Mutating a nanobody against ArsD

The target is the Bacillus arsenical resistance operon repressor ArsD: MKKLEVFDPAMCCPTGVCGPSVDPELTRIASALFLIEGKGFTVKRYNLASEPDVFIDNAKISQLLNEKGPSVLPIVLFNDEVVKEAAYPANDELAEWFEMDSSELSIKKSTNKLL

The starting nanobody is: QVQLVESGGGSVQAGGSLRLSCAASGYTSSINNMAWFRQAPGKGDERVAVILLRYGLTNYADSVKGRFTISQDNAKNTVYLQMNSLKPEDTALYYCASIDYGSTGGEYDNWGQGTQVTVSS

The two are predicted to dock like this:
């Protein structure tokens, strides 16, 4: 089973389009995670501000927060192991973990022939 | 290796306030987080508040949000539960618990014996 869990810092919008300017990195990771979940893999995202118990009750996450403070976020778990701290994974990293081609994790301009 | 001792319980009229203390001793540097639980007669345990000690992240049960506040004294390895606007439904045995750094389980490692809180109408 392949499961990805992303423990986000306190933020109002994980997609990067809710603030006064677009955050391309948040948009990139949101798109990649959407595509991974679309392949049938388990993908979960948690926000520190709205879901603090998820952070407190996970031993690996809570210990990292205590040791390093909030700058350790985001933290990414793949199959319950820490694989990334303080950054979102690149599409190449995600592709490696999920055994996908990294081109599958980018939303391309597509021609929808039915439109 | 960690001992937890609660204090500050007692009787109070509805609308009143109490402040509970949980003092930790022993290998207190091993403590990752602490929580307050309560057990009312005929009911199961409820975690009413939790704090991640070094970072300071807190959360509360919906039944006590806005009325209870968990806090800590870093120098004394002590957490407090300030309970305001108390209701008869808050009557329970209150006890603290902690999870040690390095624990892999979701269960609390250390438990206090508790302090009784009684709220009369």
């Amino acid at each position: 089973m392949k499961k990805l869990e992303v423990f986000d810092p306190a933020m109002c919008c994980p997609t990067g389009v809710c603030g006064p300017s677009v955050d391309p990195e948040l948009t990139r990771i949101a798109s990649a995670l959407f595509l991974i979940e679309g392949k049938g893999f388990t993908v979960k995202r948690y926000n520190l501000a709205s879901e603090p118990d998820v952070f407190i009750d996970n031993a690996k996450i809570s210990q990292l927060l205590n040791e390093k403070g909030p700058s350790v976020l985001p933290i990414v778990l793949f199959n319950d192991e820490v694989v990334k701290e303080a950054a979102y994974p690149a599409n190449d990293e995600l592709a490696e973990w999920f055994e996908m081609d990294s081109s599958e994790l980018s939303i391309k301009k597509s021609t929808n022939k039915l439109l | 290796q960690v001992q937890l001792v609660e204090s500050g319980g007692g009787s109070v009229q509805a609308g009143g306030s109490l402040r509970l203390s949980c003092a930790a001793s022993g290998y207190t540097s091993s403590i990752n987080n602490m929580a307050w639980f309560r057990q009312a007669p005929g009911k199961g345990d409820e975690r009413v508040a939790v704090i991640l000690l070094r970072y300071g992240l807190t959360n509360y049960a919906d039944s006590v949000k806005g009325r209870f506040t968990i806090s800590q004294d870093n120098a004394k390895n002590t957490v407090y539960l300030q309970m305001n606007s108390l209701k008869p439904e808050d009557t329970a045995l209150y006890y603290c618990a902690s999870i040690d750094y390095g624990s892999t389980g979701g269960e609390y490692d250390n438990w206090g014996q508790g302090t009784q809180v009684t709220v009369s109408s």

The site is a mostly helical surface between target L48 and P70. The binder's CDR2 covers its hydrophobic part, including target L48, P52, I56 and L65, while CDR1 and CDR3 meet the polar target residues S62, Q63, N66 and E67. Binder framework residue R47 forms salt bridges with target D53 and D57.

All structures and outcomes here are computed predictions, not measurements. Numbering is sequential along each chain, with no antibody scheme. Each step mutates the parent sequence, meaning the best binder so far.

1. D100E lengthens a CDR3 residue that has no steady target contact. Predicted affinity is essentially unchanged, and the parent sequence stays. E100 also makes no lasting contact, which probably explains the tolerance, although binder Y101 gains a hydrogen bond to target N66.

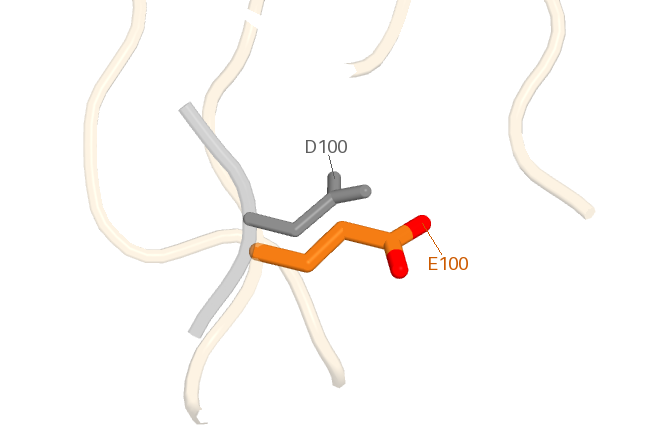
D100E, with the old side chain gray and the new one orange; target residues, blue in other close-ups, are too distant to be drawn. Only one of the repeated predictions is pictured each time, with dashes for its possible hydrogen bonds; the text follows the consensus of the predictions, so the two can differ.

2. N32T/L57E/Y101N changes all three CDRs. N32 hydrogen-bonds to target S62 and N66, L57 rests against target L48, P52 and I56, and Y101 contacts target Q63 and E67. Predicted affinity falls sharply, and the mutations are dropped. No reliable complex emerges. A charge on the hydrophobic patch is a plausible cause, but the effects cannot be separated.

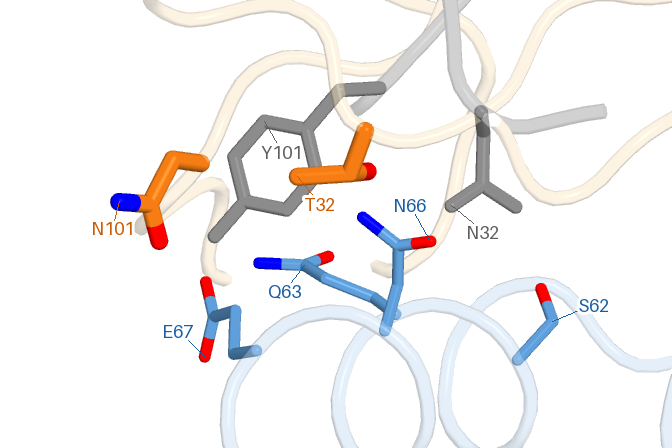
N32T and Y101N beside target S62, Q63, N66 and E67.

3. Y55D/L57Y/Y101Q again replaces L57 and Y101, along with CDR2 residue Y55, which lies against target L48, L65 and P70. The set is predicted to weaken binding greatly and is not kept. The binder's placement is uncertain. Aspartate probably suits that nonpolar surface poorly, though the other mutations may contribute.

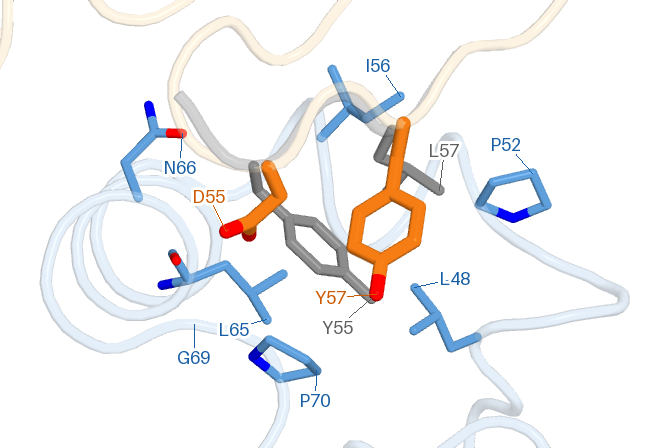
L57Y and Y55D laid onto the parent's pose, near target L48, P52, I56, L65 and P70.

4. R54S/Y101P/S103Y alters CDR2 and CDR3. R54 touches target N66, Y101 lies along target Q63 and E67, and S103 grazes target A59 and Q63. The mutations are predicted to destabilize the complex severely, so the parent sequence stands. No dependable contacts can be read. Proline removes an aromatic ring and may also distort CDR3.

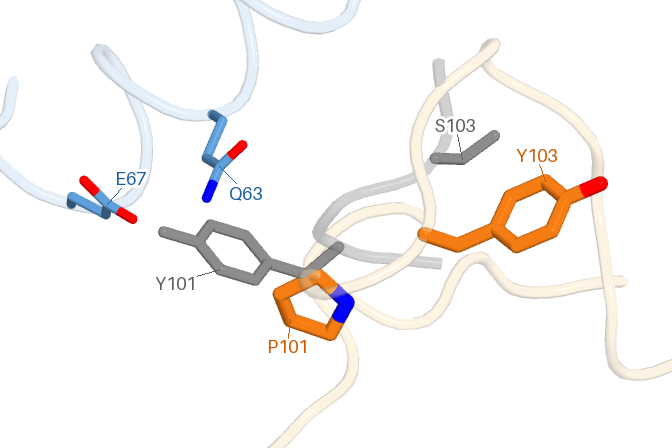
Y101P and S103Y with target Q63 and E67.

5. L57A trims the CDR2 leucine that covers target L48, P52 and I56. Predicted affinity falls steeply, and leucine stays. This mutation alone leaves the binder without a well-defined placement, suggesting that L57 is a hydrophobic anchor whose reach a methyl group cannot match.

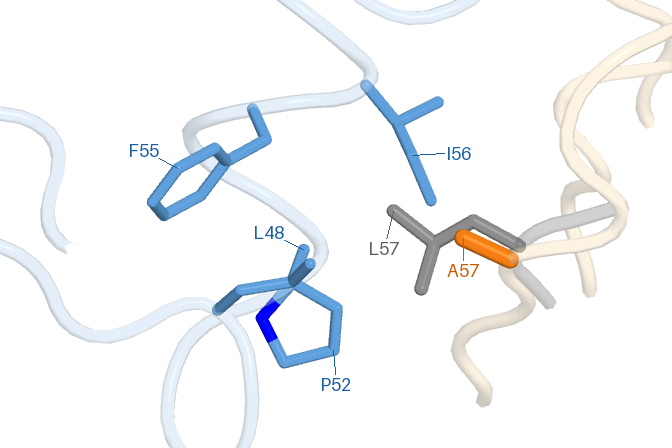
L57A facing target L48, P52, F55 and I56.

6. R54N/Y55F/N59V lies within CDR2. R54 touches target N66, Y55 covers target L48, L65 and P70, and N59 meets target P52 and hydrogen-bonds to target D53. Predicted affinity rises, and this variant becomes the parent sequence. N54 preserves the arginine's contacts, F55 adds target G69, and V59 keeps the packing without the hydrogen bond. Binder L57 loses touch with target I56. A less polar CDR2 may match the hydrophobic patch better, but no single mutation can take the credit.

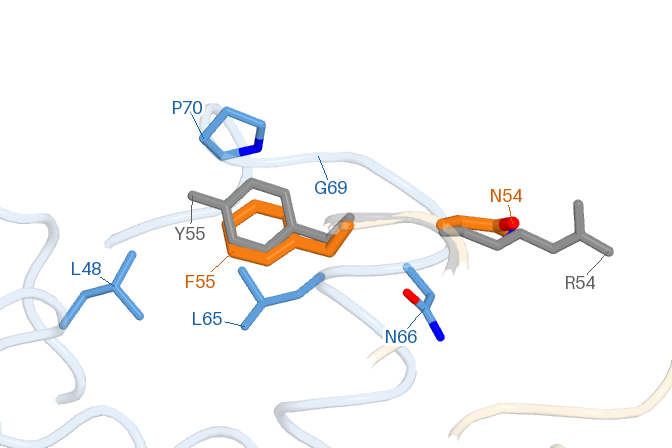
Y55F and R54N with target L48, L65, N66, G69 and P70.

7. N33D/F55W/Y101H spans the three CDRs. N33 brushes target I56, F55 sits against target L48, L65, G69 and P70, and Y101 now contacts target Q63 and N66. A large fall in predicted affinity leaves the parent sequence in place. The modelled complex is unreliable. Tryptophan could be too bulky here, or the acidic target surface could repel the new aspartate.

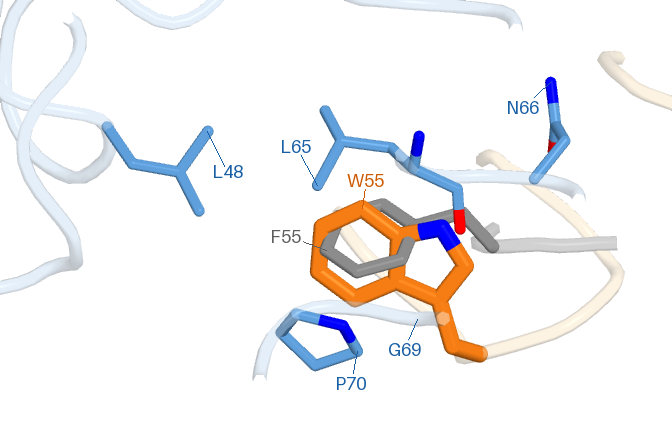
F55W among target L48, L65, N66, G69 and P70.

8. N33S shortens the CDR1 residue at the edge of target I56. Predicted affinity holds about level, and the mutation is not adopted. S33 has no persistent contact, so the asparagine's marginal one probably contributes little.

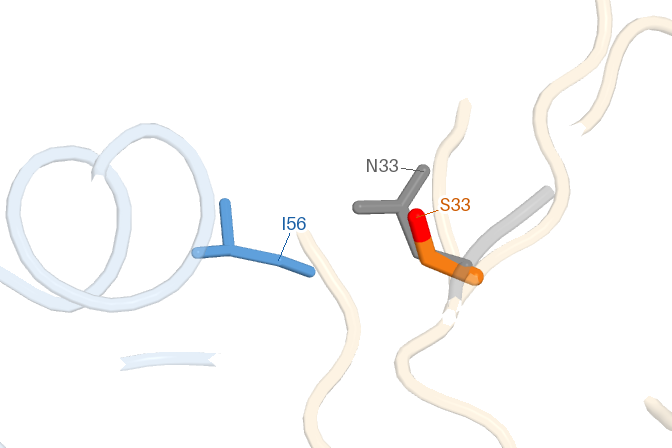
N33S near target I56.

9. F55D puts a carboxylate in place of the ring lying on target L48, L65, G69 and P70. It is predicted to weaken binding, and phenylalanine is retained. D55 keeps the backbone hydrogen bond to target N66 but loses all the packing, which points to nonpolar contact as this side chain's contribution.

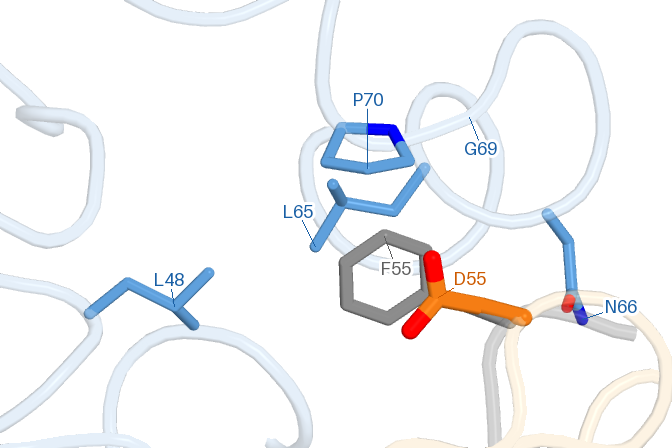
F55D with target L48, L65, N66, G69 and P70.

10. S103T adds a methyl group to a CDR3 residue that only skims target A59. The predicted stability of the complex is much the same, and the parent sequence is unchanged. The T103 backbone hydrogen-bonds to target Q63, apparently with little net benefit.

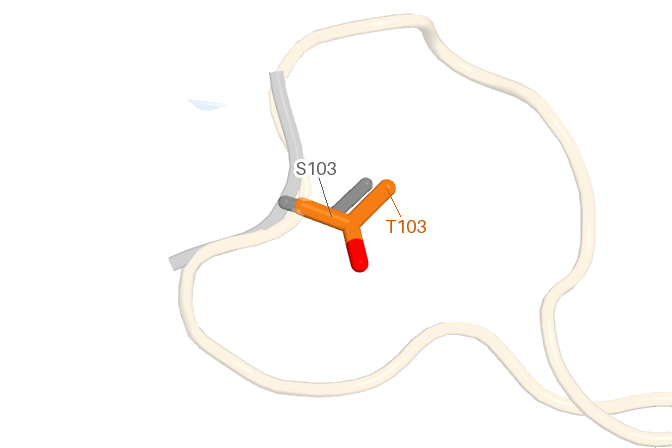
S103T, with no target residue near enough to be drawn.

11. N32K/L52V/V59I alters CDR1 and CDR2. N32 hydrogen-bonds to target S62 and N66, L52 nestles among target I56, S62, L65 and N66, and V59 touches target P52 and D53. The combination is predicted to destabilize the complex greatly and is discarded. Without a trustworthy structure, crowding by lysine and a gap left by the shorter V52 are only possibilities.

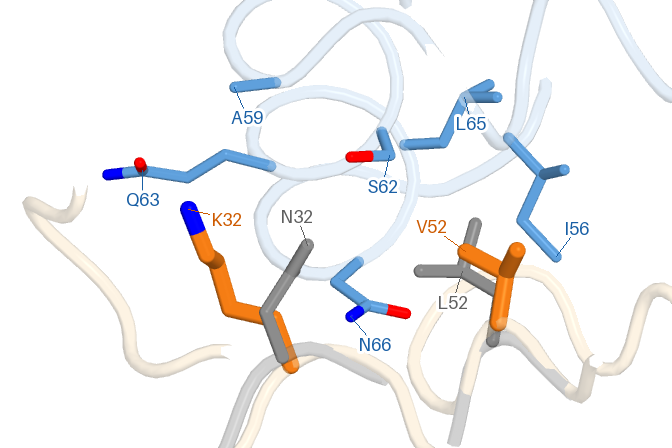
N32K and L52V laid onto the parent's pose, near target I56, S62, L65 and N66.

12. N32I/V59N/T104S replaces the asparagine bonded to target S62 and N66, the valine on target P52 and D53, and a CDR3 threonine that scarcely reaches target A59. Predicted affinity falls, and none is carried forward. I32 retains only the backbone hydrogen bond to target N66, and S104 remains peripheral. Target D53 regains its hydrogen bond with binder N59 and its salt bridge with binder R47, while target I56 trades binder L52 for L57. The cost may come from losing bonds at position 32 with no packing in return, or from giving up V59.

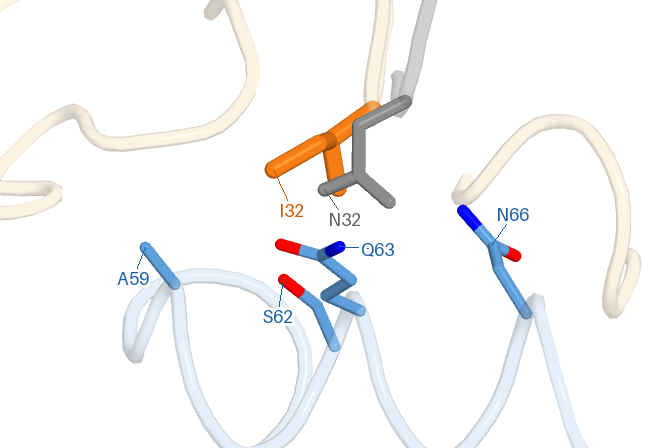
N32I beside target A59, S62, Q63 and N66.

13. L52N/Y101W/G105S changes CDR2 and CDR3. L52 contacts target I56, S62, L65 and N66, Y101 meets target Q63 and N66, and G105 grazes target A59. The set is predicted to weaken binding and is left behind. N52 still touches target I56 and hydrogen-bonds to target S62 and N66, W101 touches only target Q63, and S105 has no steady partner. Binder N33 gains a hydrogen bond to target S62, and binder L57 reaches target I56. The new bonds may not repay the cost of stripping water from polar groups, or of losing the tyrosine's hydrogen bond.

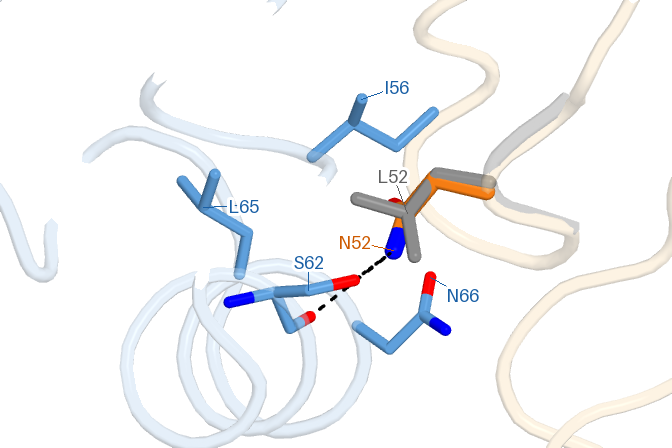
L52N among target I56, S62, L65 and N66.

14. N54D/F55I/Y101F changes residues that each hydrogen-bond to target N66, the first two through the backbone. Predicted affinity falls a long way, and the parent sequence is kept. No credible binding geometry is found, so the added charge, the lost ring at 55 and the missing hydroxyl at 101 all remain possible causes.

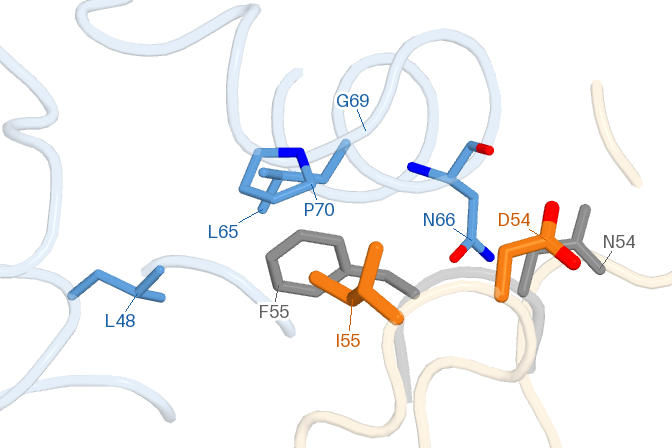
F55I and N54D with target L48, L65, N66, G69 and P70.

15. L52K/N54P/S103D replaces the leucine between target I56 and L65, the asparagine against target N66, and the serine near target A59. It is predicted to weaken binding severely and is set aside. The contacts cannot be resolved. Burying lysine is likely costly, and proline may disturb the CDR2 backbone.

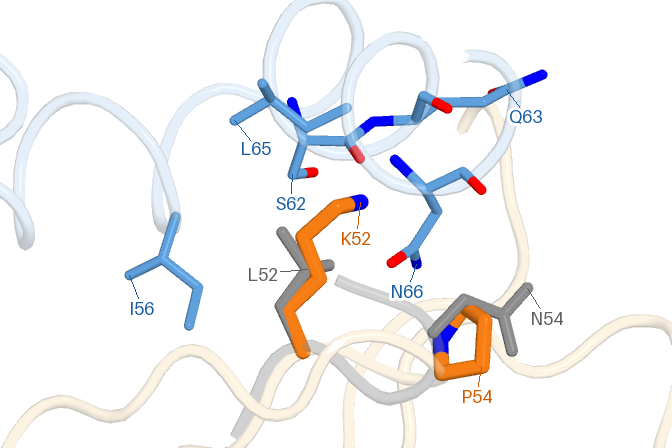
L52K and N54P laid onto the parent's pose, near target I56, S62, Q63, L65 and N66.

16. N32Y places an aromatic ring where the CDR1 asparagine hydrogen-bonds to target S62 and N66. It is predicted to strengthen binding and joins the parent sequence. Y32 gives up those bonds and lies across target S62, Q63 and N66. Binder N54 gains a hydrogen bond to the target N66 backbone, and binder L57 and Y101 regain target I56 and E67, respectively. Binder L52 loses target L65 and N66. Broad packing along the helix, with these adjustments, seems to outweigh the losses.

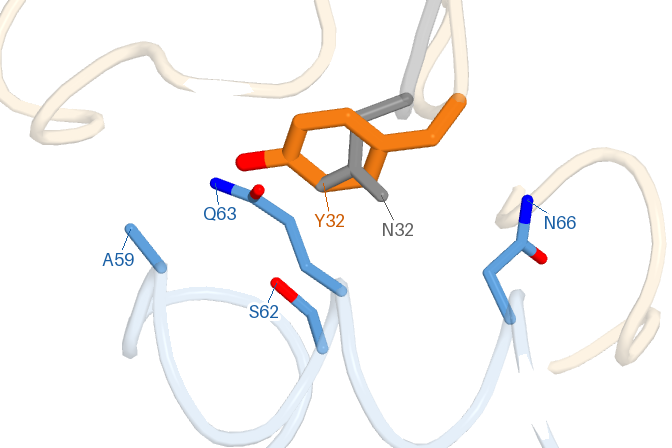
N32Y beside target A59, S62, Q63 and N66.

17. Y32A/V59K/Y101H involves each CDR. Y32 covers target S62, Q63 and N66, V59 touches target P52, D53 and I56, and Y101 meets target Q63, N66 and E67. Predicted affinity falls sharply, and the mutations are rejected. The binder has no reliable placement. Reduced aromatic and aliphatic packing probably outweighs any attraction between lysine and target D53 or D57.

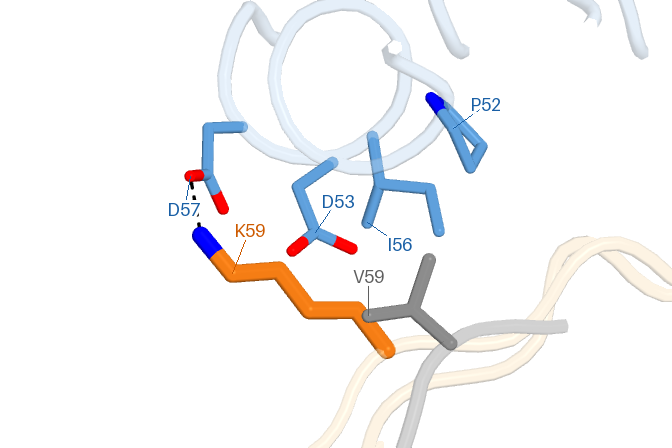
V59K near target P52, D53, I56 and D57.

The best design carries N32Y/R54N/Y55F/N59V, from steps 6 and 16, and its predicted affinity is far above that of the start. Its sequence is: QVQLVESGGGSVQAGGSLRLSCAASGYTSSIYNMAWFRQAPGKGDERVAVILLNFGLTVYADSVKGRFTISQDNAKNTVYLQMNSLKPEDTALYYCASIDYGSTGGEYDNWGQGTQVTVSS

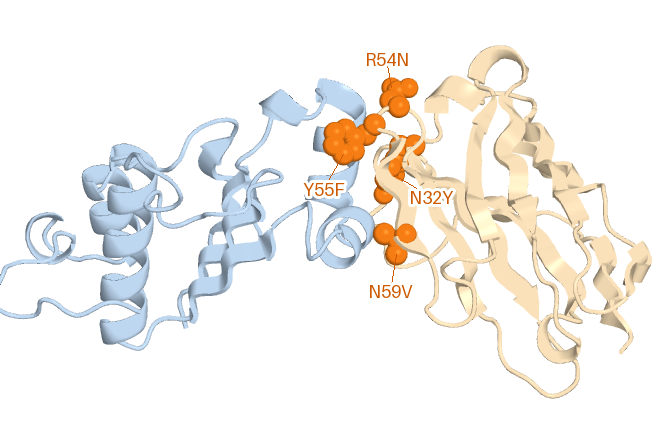
The final complex, with the target pale blue, the binder pale orange and the side chains that differ from the start as orange spheres.

Against this target, the predictions favor a hydrophobic CDR2 flanked by aromatic residues. Single mutations give the clearest evidence: leucine at binder position 57 for target L48, P52 and I56, phenylalanine at 55 for the surface around target L65 and P70, and tyrosine at 32 along target S62, Q63 and N66. Binder L52, V59 and Y101 also appear suitable, though they are only ever changed alongside other residues. In the confidently modelled final complex, binder positions 53 to 55 make backbone hydrogen bonds to target N66, and positions 102 and 103 do so to target Q63. Binder V50 touches target I56, and binder R47 pairs with target D57.

The predictions disfavor cutting binder position 57 down to alanine or placing aspartate at 55 and, less directly, making 52 polar or replacing Y101. Conservative changes at binder positions 33, 100 and 103 make little difference, and extra hydrogen bonds alone do not reliably raise predicted affinity.